Side-chain substitutions in a minibinder designed against a nitrite reductase small subunit

The target was the small subunit of an actinomycete NAD(P)H nitrite reductase: MTIQDAPAVTLQIELSGAWLPVCEITRLTPGRGMAALLPDGRQAAVFLDRAGTPYAIDNRDPFTGAQVLSRGLLGSADGRPFVASPLLKQRFDLATGRCLDDDEVSVGVYPVRRA

The starting design was a helical minibinder of 66 residues: DEEFFKSMITALIKYYKKKGLSYKEIRRKLVEVLKDFLEKEEYEDPEKELKKLLKLFDEIYEKLSQ

Folding the sequences together gives this model.
């Protein structure tokens, strides 16, 4: 008998006061993100760091308008995790959404949890 | 991935055209971006895929220039 019937851990994001399931945590590979389509038509980019901490930000690159951040390169600066856009390489802090390369630019950040 | 690449290429063309770059300059920029992306994503034959994407680039560029 297999144990594959055990409940899977799901990542959820909060949108408008409700927690929405996004994906099973096992679908995330360290160093790679996943895009999730939200009910309002936006896309979230979801990441899991090496310590198992989840992050969710807008998938839209504000410099080009393209939905690409989930496919960016992960890194850290002074202990702060970021994703670099695959297009123009601007870096976005995963906790705050602030662009590390332009003080006046940021992306949305979503509360995220394991459930 | 075709819709992803269409979106990616369209966005880059629009961005660089707004910056005043020529077809040749935009093409050069896209080659760099696409090569980096194909390597990161570990495509089996990145040169073959790049050729396909550059054909797609030309189609999109022509459409956006009308």
């Amino acid at each position: 008998m297999t144990i594959q019937d055990a409940p899977a851990v799901t990542l959820q994001i909060e949108l408008s006061g409700a927690w929405l399931p996004v994906c099973e945590i096992t679908r995330l590979t360290p160093g790679r993100g996943m895009a999730a389509l939200l009910p309002d038509g936006r896309q979230a980019a979801v990441f899991l760091d090496r310590a198992g901490t989840p992050y969710a930000i807008d998938n839209r690159d504000p410099f080009t308008g393209a939905q690409v951040l989930s496919r960016g390169l992960l890194g850290s600066a002074d202990g702060r995790p970021f994703v670099a856009s695959p297009l123009l390489k601007q870096r976005f802090d995963l906790a705050t959404g602030r662009c590390l390369d332009d003080d006046e630019v940021s992306v949305g950040v979503y509360p995220v949890r394991r459930a | 991935d075709e819709e992803f690449f269409k979106s990616m290429i369209t966005a880059l063309i629009k961005y660089y055209k707004k910056k005043g770059l020529s077809y040749k300059e935009i093409r050069r920029k896209l080659v760099e971006v696409l090569k980096d992306f194909l390597e990161k994503e570990e495509y089996e034959d990145p040169e073959k895929e790049l050729k396909k994407l550059l054909k797609l680039f030309d189609e999109i560029y022509e459409k956006l220039s009308q």

The site consisted mostly of target loops, including Arg32, Phe63 to Val68, Arg71, Gly72 and Pro86 to Leu88, with Leu73 and Lys89 on strands. All structures and outcomes described here were computed, not measured. Each variant was compared with its parent, the best design up to that point.

The first variant combined D1E at the binder's N-terminus with Y15Q and Y16T in helix 1, and it underperformed badly in silico. Originally, Asp1 formed a salt bridge with target Arg71, both tyrosines lay against target Leu88, and Tyr15 also reached Thr64. The variant had no reliable pose, possibly because smaller polar side chains covered the leucine poorly.

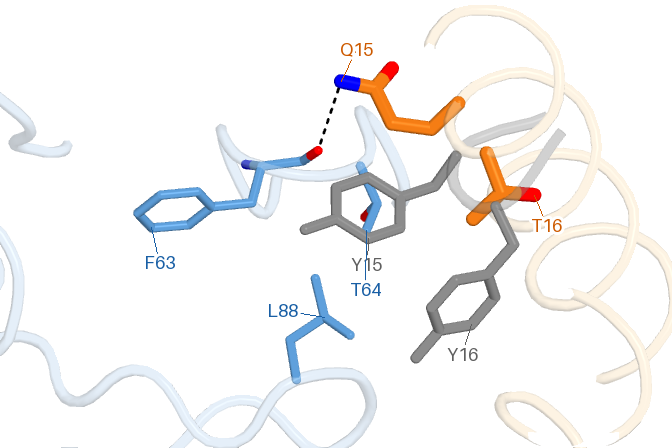
Y15Q and Y16T near target Phe63, Thr64 and Leu88, with old side chains in gray, new ones in orange and target residues in blue. The close-ups each come from a single predicted structure, whose polar contacts are dashed; a bond that most other predictions lack is treated as absent in the text.

With K6R in helix 1 and K40H and E41D in helix 2, the modelled interface deteriorated. Position 6 made no stable target contact either way. His40 still touched target Leu73 but lacked the lysine's hydrogen bond to the Arg71 backbone. Asp41 paired with Arg71 but, unlike glutamate, missed target Arg32, suggesting that the shorter side chains lacked reach.

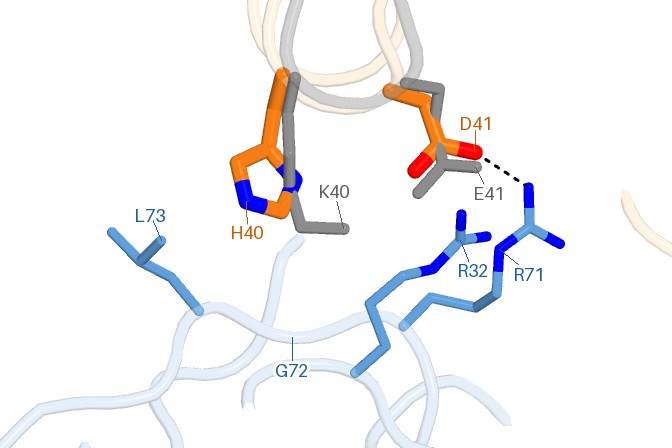
K40H and E41D beside target Arg32, Arg71, Gly72 and Leu73.

M8L, Y15F and D36N together were predicted to destabilize the complex severely. Met8 had rested on target Leu87, and Asp36 had paired with target Lys89. These substitutions introduced branching, removed a hydroxyl and neutralized a charge, respectively, but without a dependable pose their effects could not be examined.

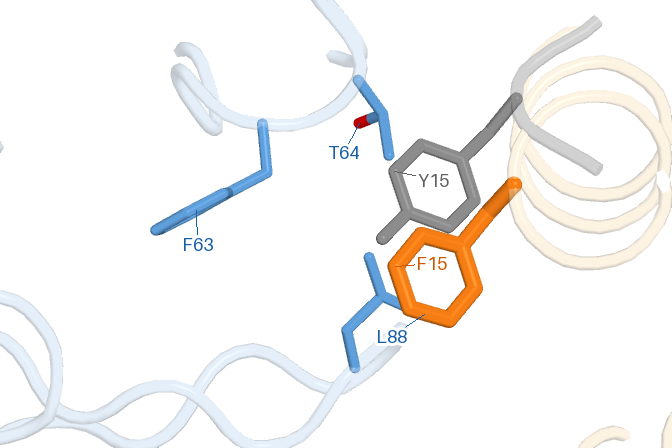
Y15F near target Phe63, Thr64 and Leu88.

The variant carrying F4W and F37L greatly outperformed the starting design in silico and became the parent. In helix 1, Trp4 kept the phenylalanine's packing against target Val68 and Arg71 and added a hydrogen bond to the Gln67 backbone, something an indole NH allows and a phenyl ring does not. In helix 2, Leu37 only grazed Arg71, whereas Phe37 had lain against both Arg71 and Pro86. Binder Met8 gained contact with Val68, while Lys40 lost its backbone hydrogen bond. The tryptophan offered a plausible explanation, although neither substitution was tested alone.

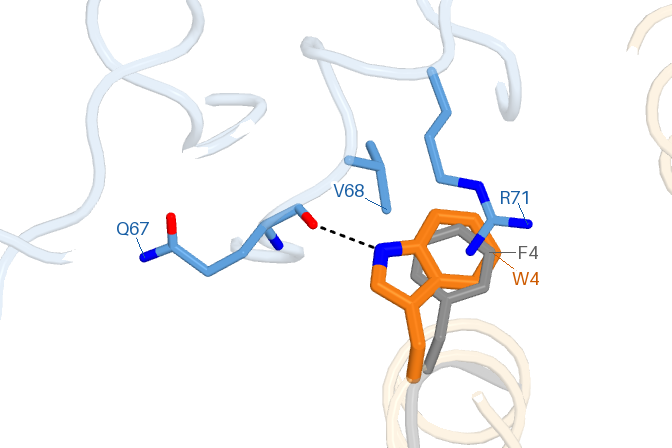
F4W against target Gln67, Val68 and Arg71.

A11H with K40Q left the modelled interface about as good as before, and the parent was kept. In helix 1, Ala11 had scarcely reached target Thr64 and Ala66, while His11 settled against Gly65 and Ala66. Gln40 exchanged packing on target Leu73 for hydrogen bonds to the Arg71 and Gly72 backbone. Gains and losses may have cancelled.

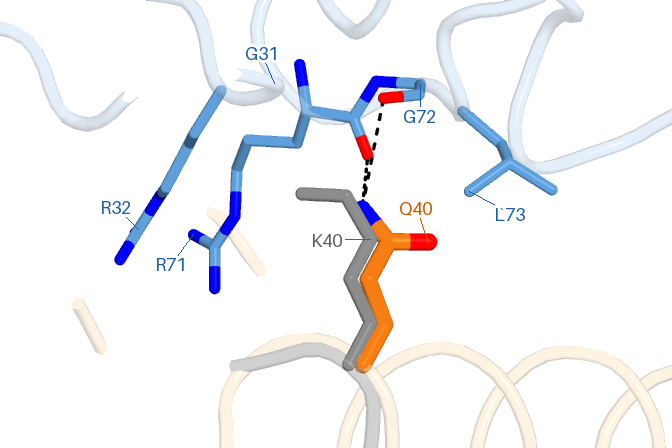
K40Q near target Gly31, Arg32, Arg71, Gly72 and Leu73.

L12F, V33I and E41W made the binder far less likely to bind, by the model. Leu12 and Val33 had contacted target Leu87 from helices 1 and 2, and Glu41 had paired with Arg71. No credible pose emerged, leaving crowding and the loss of the acidic side chain as possible causes.

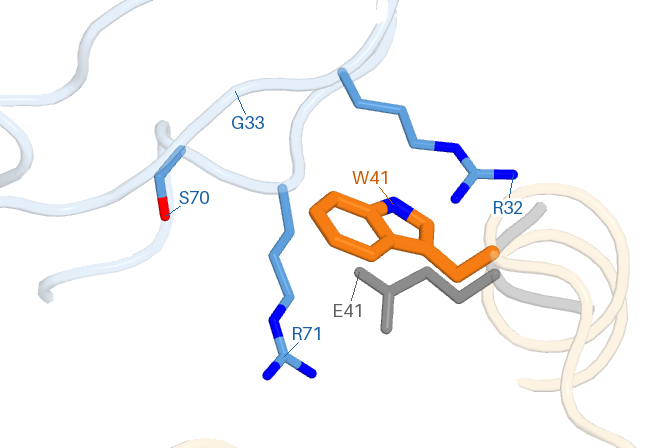
E41W near target Arg32, Gly33, Ser70 and Arg71.

The pair A11G and E42D underperformed by a wide margin in silico. Gly11 brushed target Thr64 and Ala66 as alanine had, and loop residue 42 lost only a marginal contact with target Arg32. Binder Trp4, Ser7 and Tyr43 even gained interactions. The contacts did not explain the result, although glycine may have weakened helix 1.

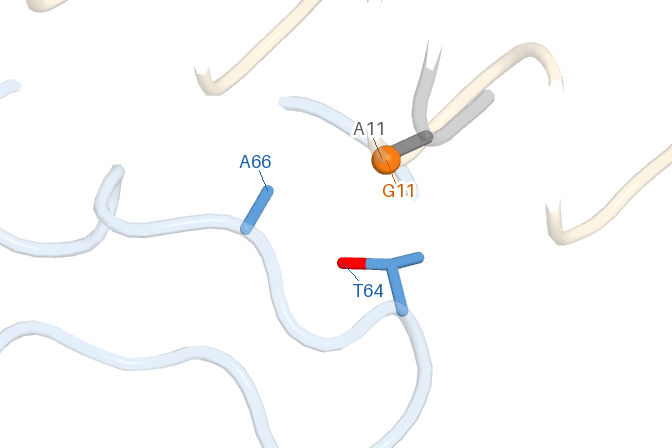
A11G beside target Thr64 and Ala66.

The modelled interface also deteriorated sharply with F5V and L12I. Phe5 had only skimmed target Arg71, whereas Leu12 had packed against Leu87. The variant could not be placed with confidence. Both new residues were β-branched, a shape that helices tend to accommodate less readily.

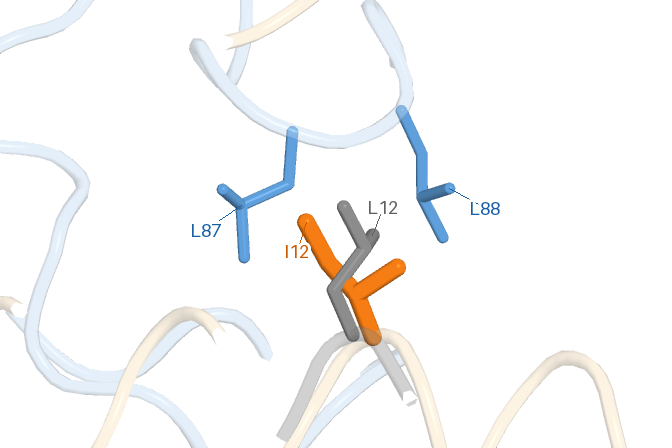
L12I near target Leu87 and Leu88.

L12F with Y61H performed about as well as the parent in silico and was not retained. Phe12 preserved the contact with target Leu87, and position 61, in helix 3, had no lasting target contact as either residue. Phenylalanine could therefore fit at position 12, which suggested that V33I or E41W had driven the earlier decline.

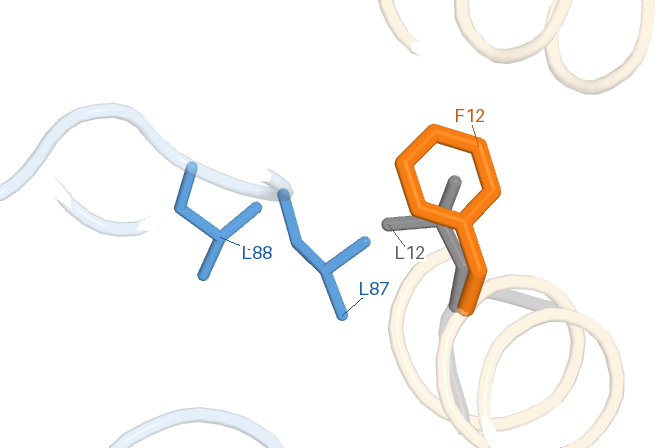
L12F beside target Leu87 and Leu88.

Combining L12M, V33A and the reversion L37F was predicted to destabilize the complex strongly. Met12 and Ala33 still touched target Leu87, and Phe37 recovered its packing on Arg71 and Pro86. Binder Trp4 and Met8 also reached Pro86, and Lys40 regained its hydrogen bond, but Trp4 lost its bond to the Gln67 backbone. The added contacts may have come at the cost of a less favorable seating of helix 1.

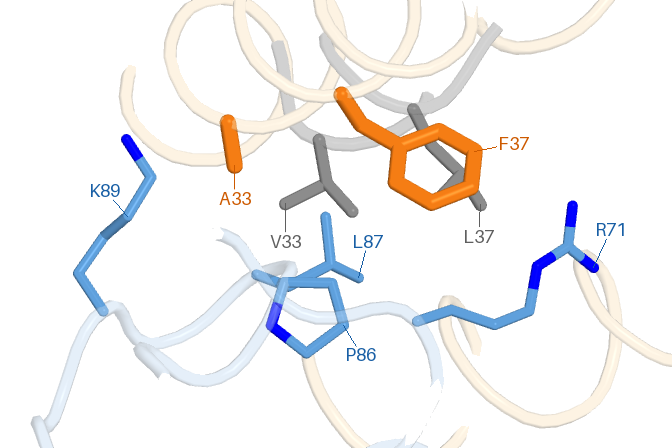
V33A and L37F near target Arg71, Pro86, Leu87 and Lys89.

With A11H, L38F and Y43W, the modelled interface improved, and this variant became the parent. His11 packed against target Gly65 and Ala66 and this time hydrogen-bonded to the Gly65 backbone, a natural partner for a polar ring. Position 38 remained without stable target contact, loop residue 43 still only grazed Arg71, and binder Leu37 now packed against that arginine. Histidine made the clearest new interaction, but its earlier appearance with K40Q had brought no net gain, so the credit remained shared.

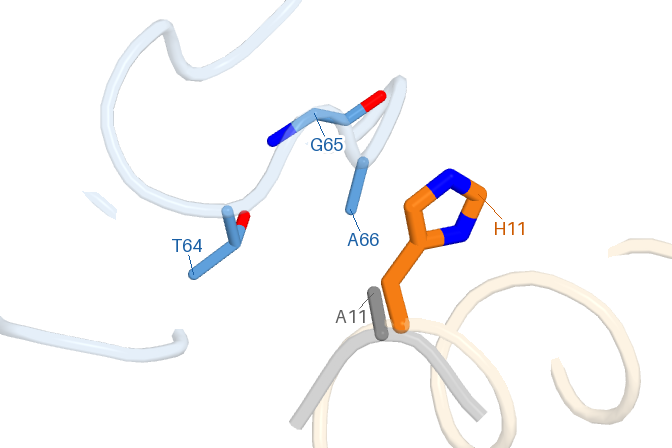
A11H against target Thr64, Gly65 and Ala66.

By the model, D36Y with W43D was much less likely to bind. Tyr36 gave up the salt bridge to target Lys89 in exchange for backbone hydrogen bonds along Arg71 to Leu73 and packing on Leu73 and Pro86. Binder Lys40 left Gly72 and Leu73, and its backbone bonded to Arg32. Asp43 lost the tryptophan's faint contact with Arg71. The new interactions apparently did not make up for those removed.

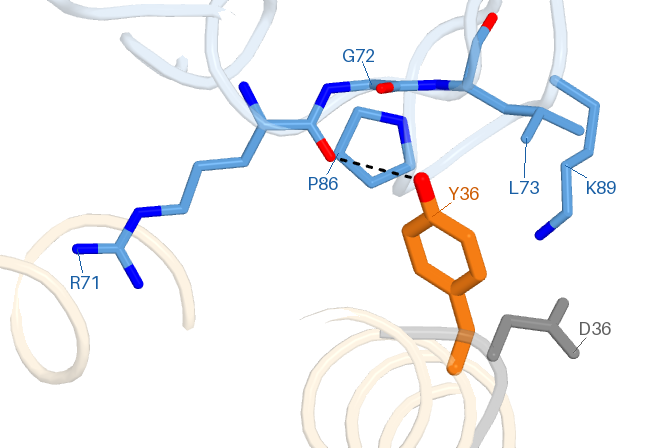
D36Y among target Arg71, Gly72, Leu73, Pro86 and Lys89.

Y16F and K40D produced a large deterioration in the modelled interface. Phe16 only brushed target Leu88, and the short Asp40 retained just a trace of the lysine's packing, on Leu73. Although binder Trp4 and Phe5 gained contacts, Leu12 lost target Leu87 and Tyr15 lost Phe63, consistent with looser coverage of the hydrophobic patch.

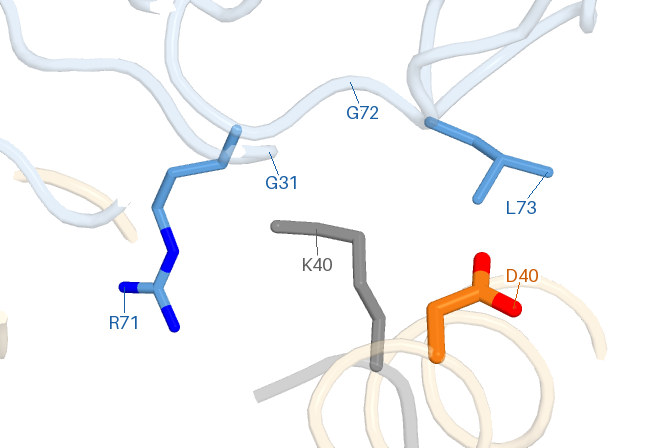
K40D near target Gly31, Arg71, Gly72 and Leu73.

The combination of L12V, Y15L and V33L fell far short of the parent in silico. The original residues had together covered target Phe63, Thr64 and Pro86 to Leu88. The replacements were all nonpolar, yet gave no reliable pose, suggesting that shape mattered as well as hydrophobicity.

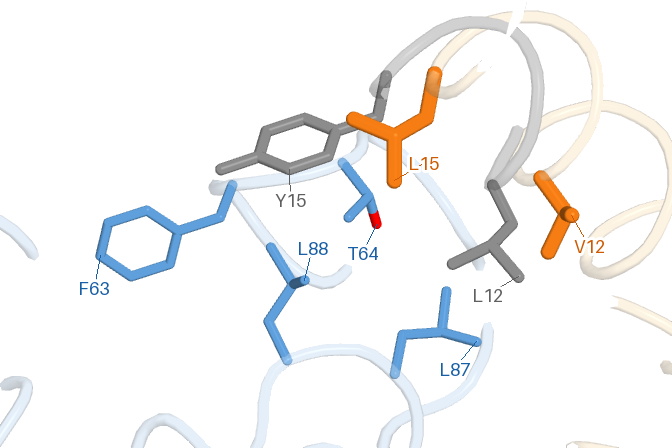
Y15L and L12V near target Phe63, Thr64, Leu87 and Leu88.

A major destabilization of the complex was predicted for W4Q with L37D. Both original side chains had lain against target Arg71, with Trp4 also engaging Gln67 and Val68. The pose became uncertain. Glutamine could still donate a hydrogen bond and aspartate could complement arginine's charge, but neither offered a comparable nonpolar surface.

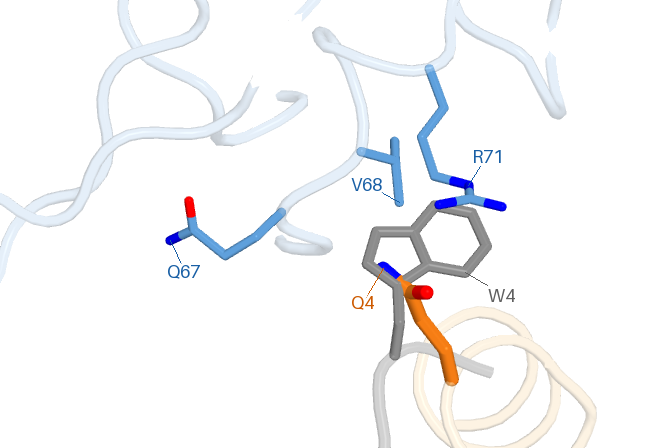
W4Q near target Gln67, Val68 and Arg71.

L12E, V33L and W43F underperformed heavily in silico. Leu12 and Val33 had flanked target Leu87, while Trp43 had been peripheral. No trustworthy pose was obtained. Burying a carboxylate against leucine would probably be costly, although V33L had also appeared in another poor variant.

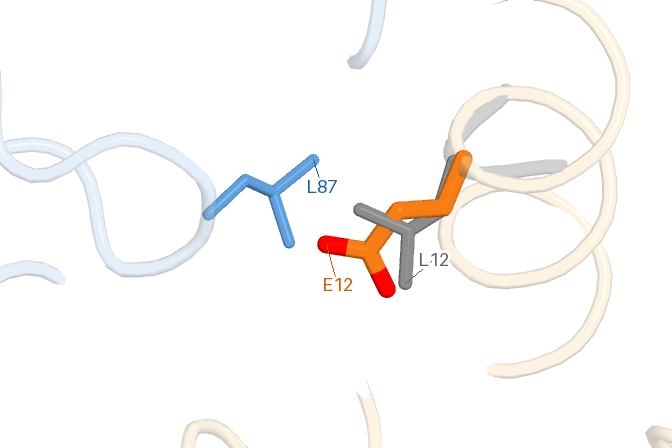
L12E beside target Leu87, with the variant superimposed on the parent's pose.

V33F with E41Y left the binder much less likely to bind, by the model. A large ring replaced the valine beside target Pro86 and Leu87, and tyrosine removed the charge that had paired with Arg71. The model found no convincing pose, so the two effects could not be separated.

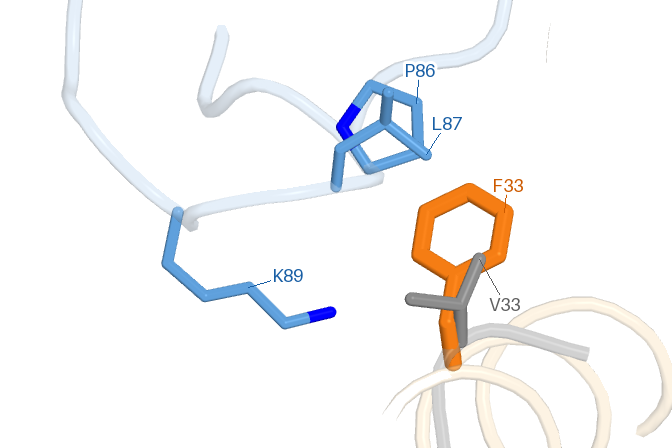
V33F near target Pro86, Leu87 and Lys89, with the variant superimposed on the parent's pose.

The best design carried F4W, A11H, F37L, L38F and Y43W. It far outperformed the starting design in silico and had a confidently predicted interface. Its sequence was: DEEWFKSMITHLIKYYKKKGLSYKEIRRKLVEVLKDLFEKEEWEDPEKELKKLLKLFDEIYEKLSQ

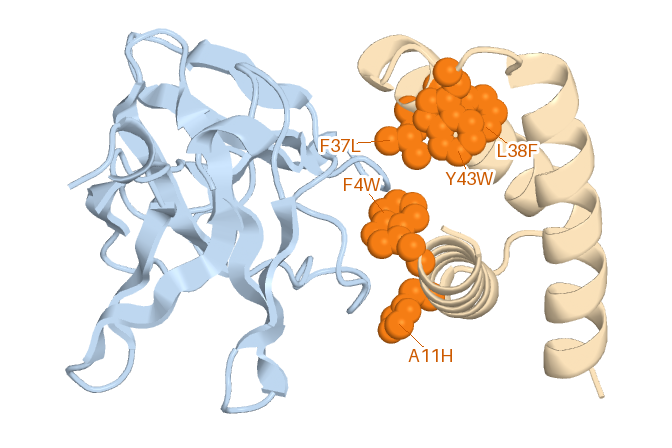
The final complex, with the target in pale blue, the binder in pale orange and side chains that differ from the start as orange spheres.

Overall, the predictions favored close nonpolar coverage of target Pro86 to Leu88 by binder Met8, Leu12, Tyr15, Tyr16 and Val33, with phenylalanine tolerated at position 12. They favored rings able to hydrogen-bond to the target's loop backbone, Trp4 at Gln67 and His11 at Gly65. On helix 2, they preferred Leu37 against Arg71, a long side chain at position 40 near Gly72 and Leu73, and acidic residues at 36 and 41 to pair with Lys89 and Arg71. They disfavored variants that replaced either tyrosine, resized Val33, removed those acids, or put glycine or β-branched residues at positions 11 and 12, respectively. Because substitutions were always combined, these preferences remained inferences, and additional contacts alone were no guide to better predicted binding.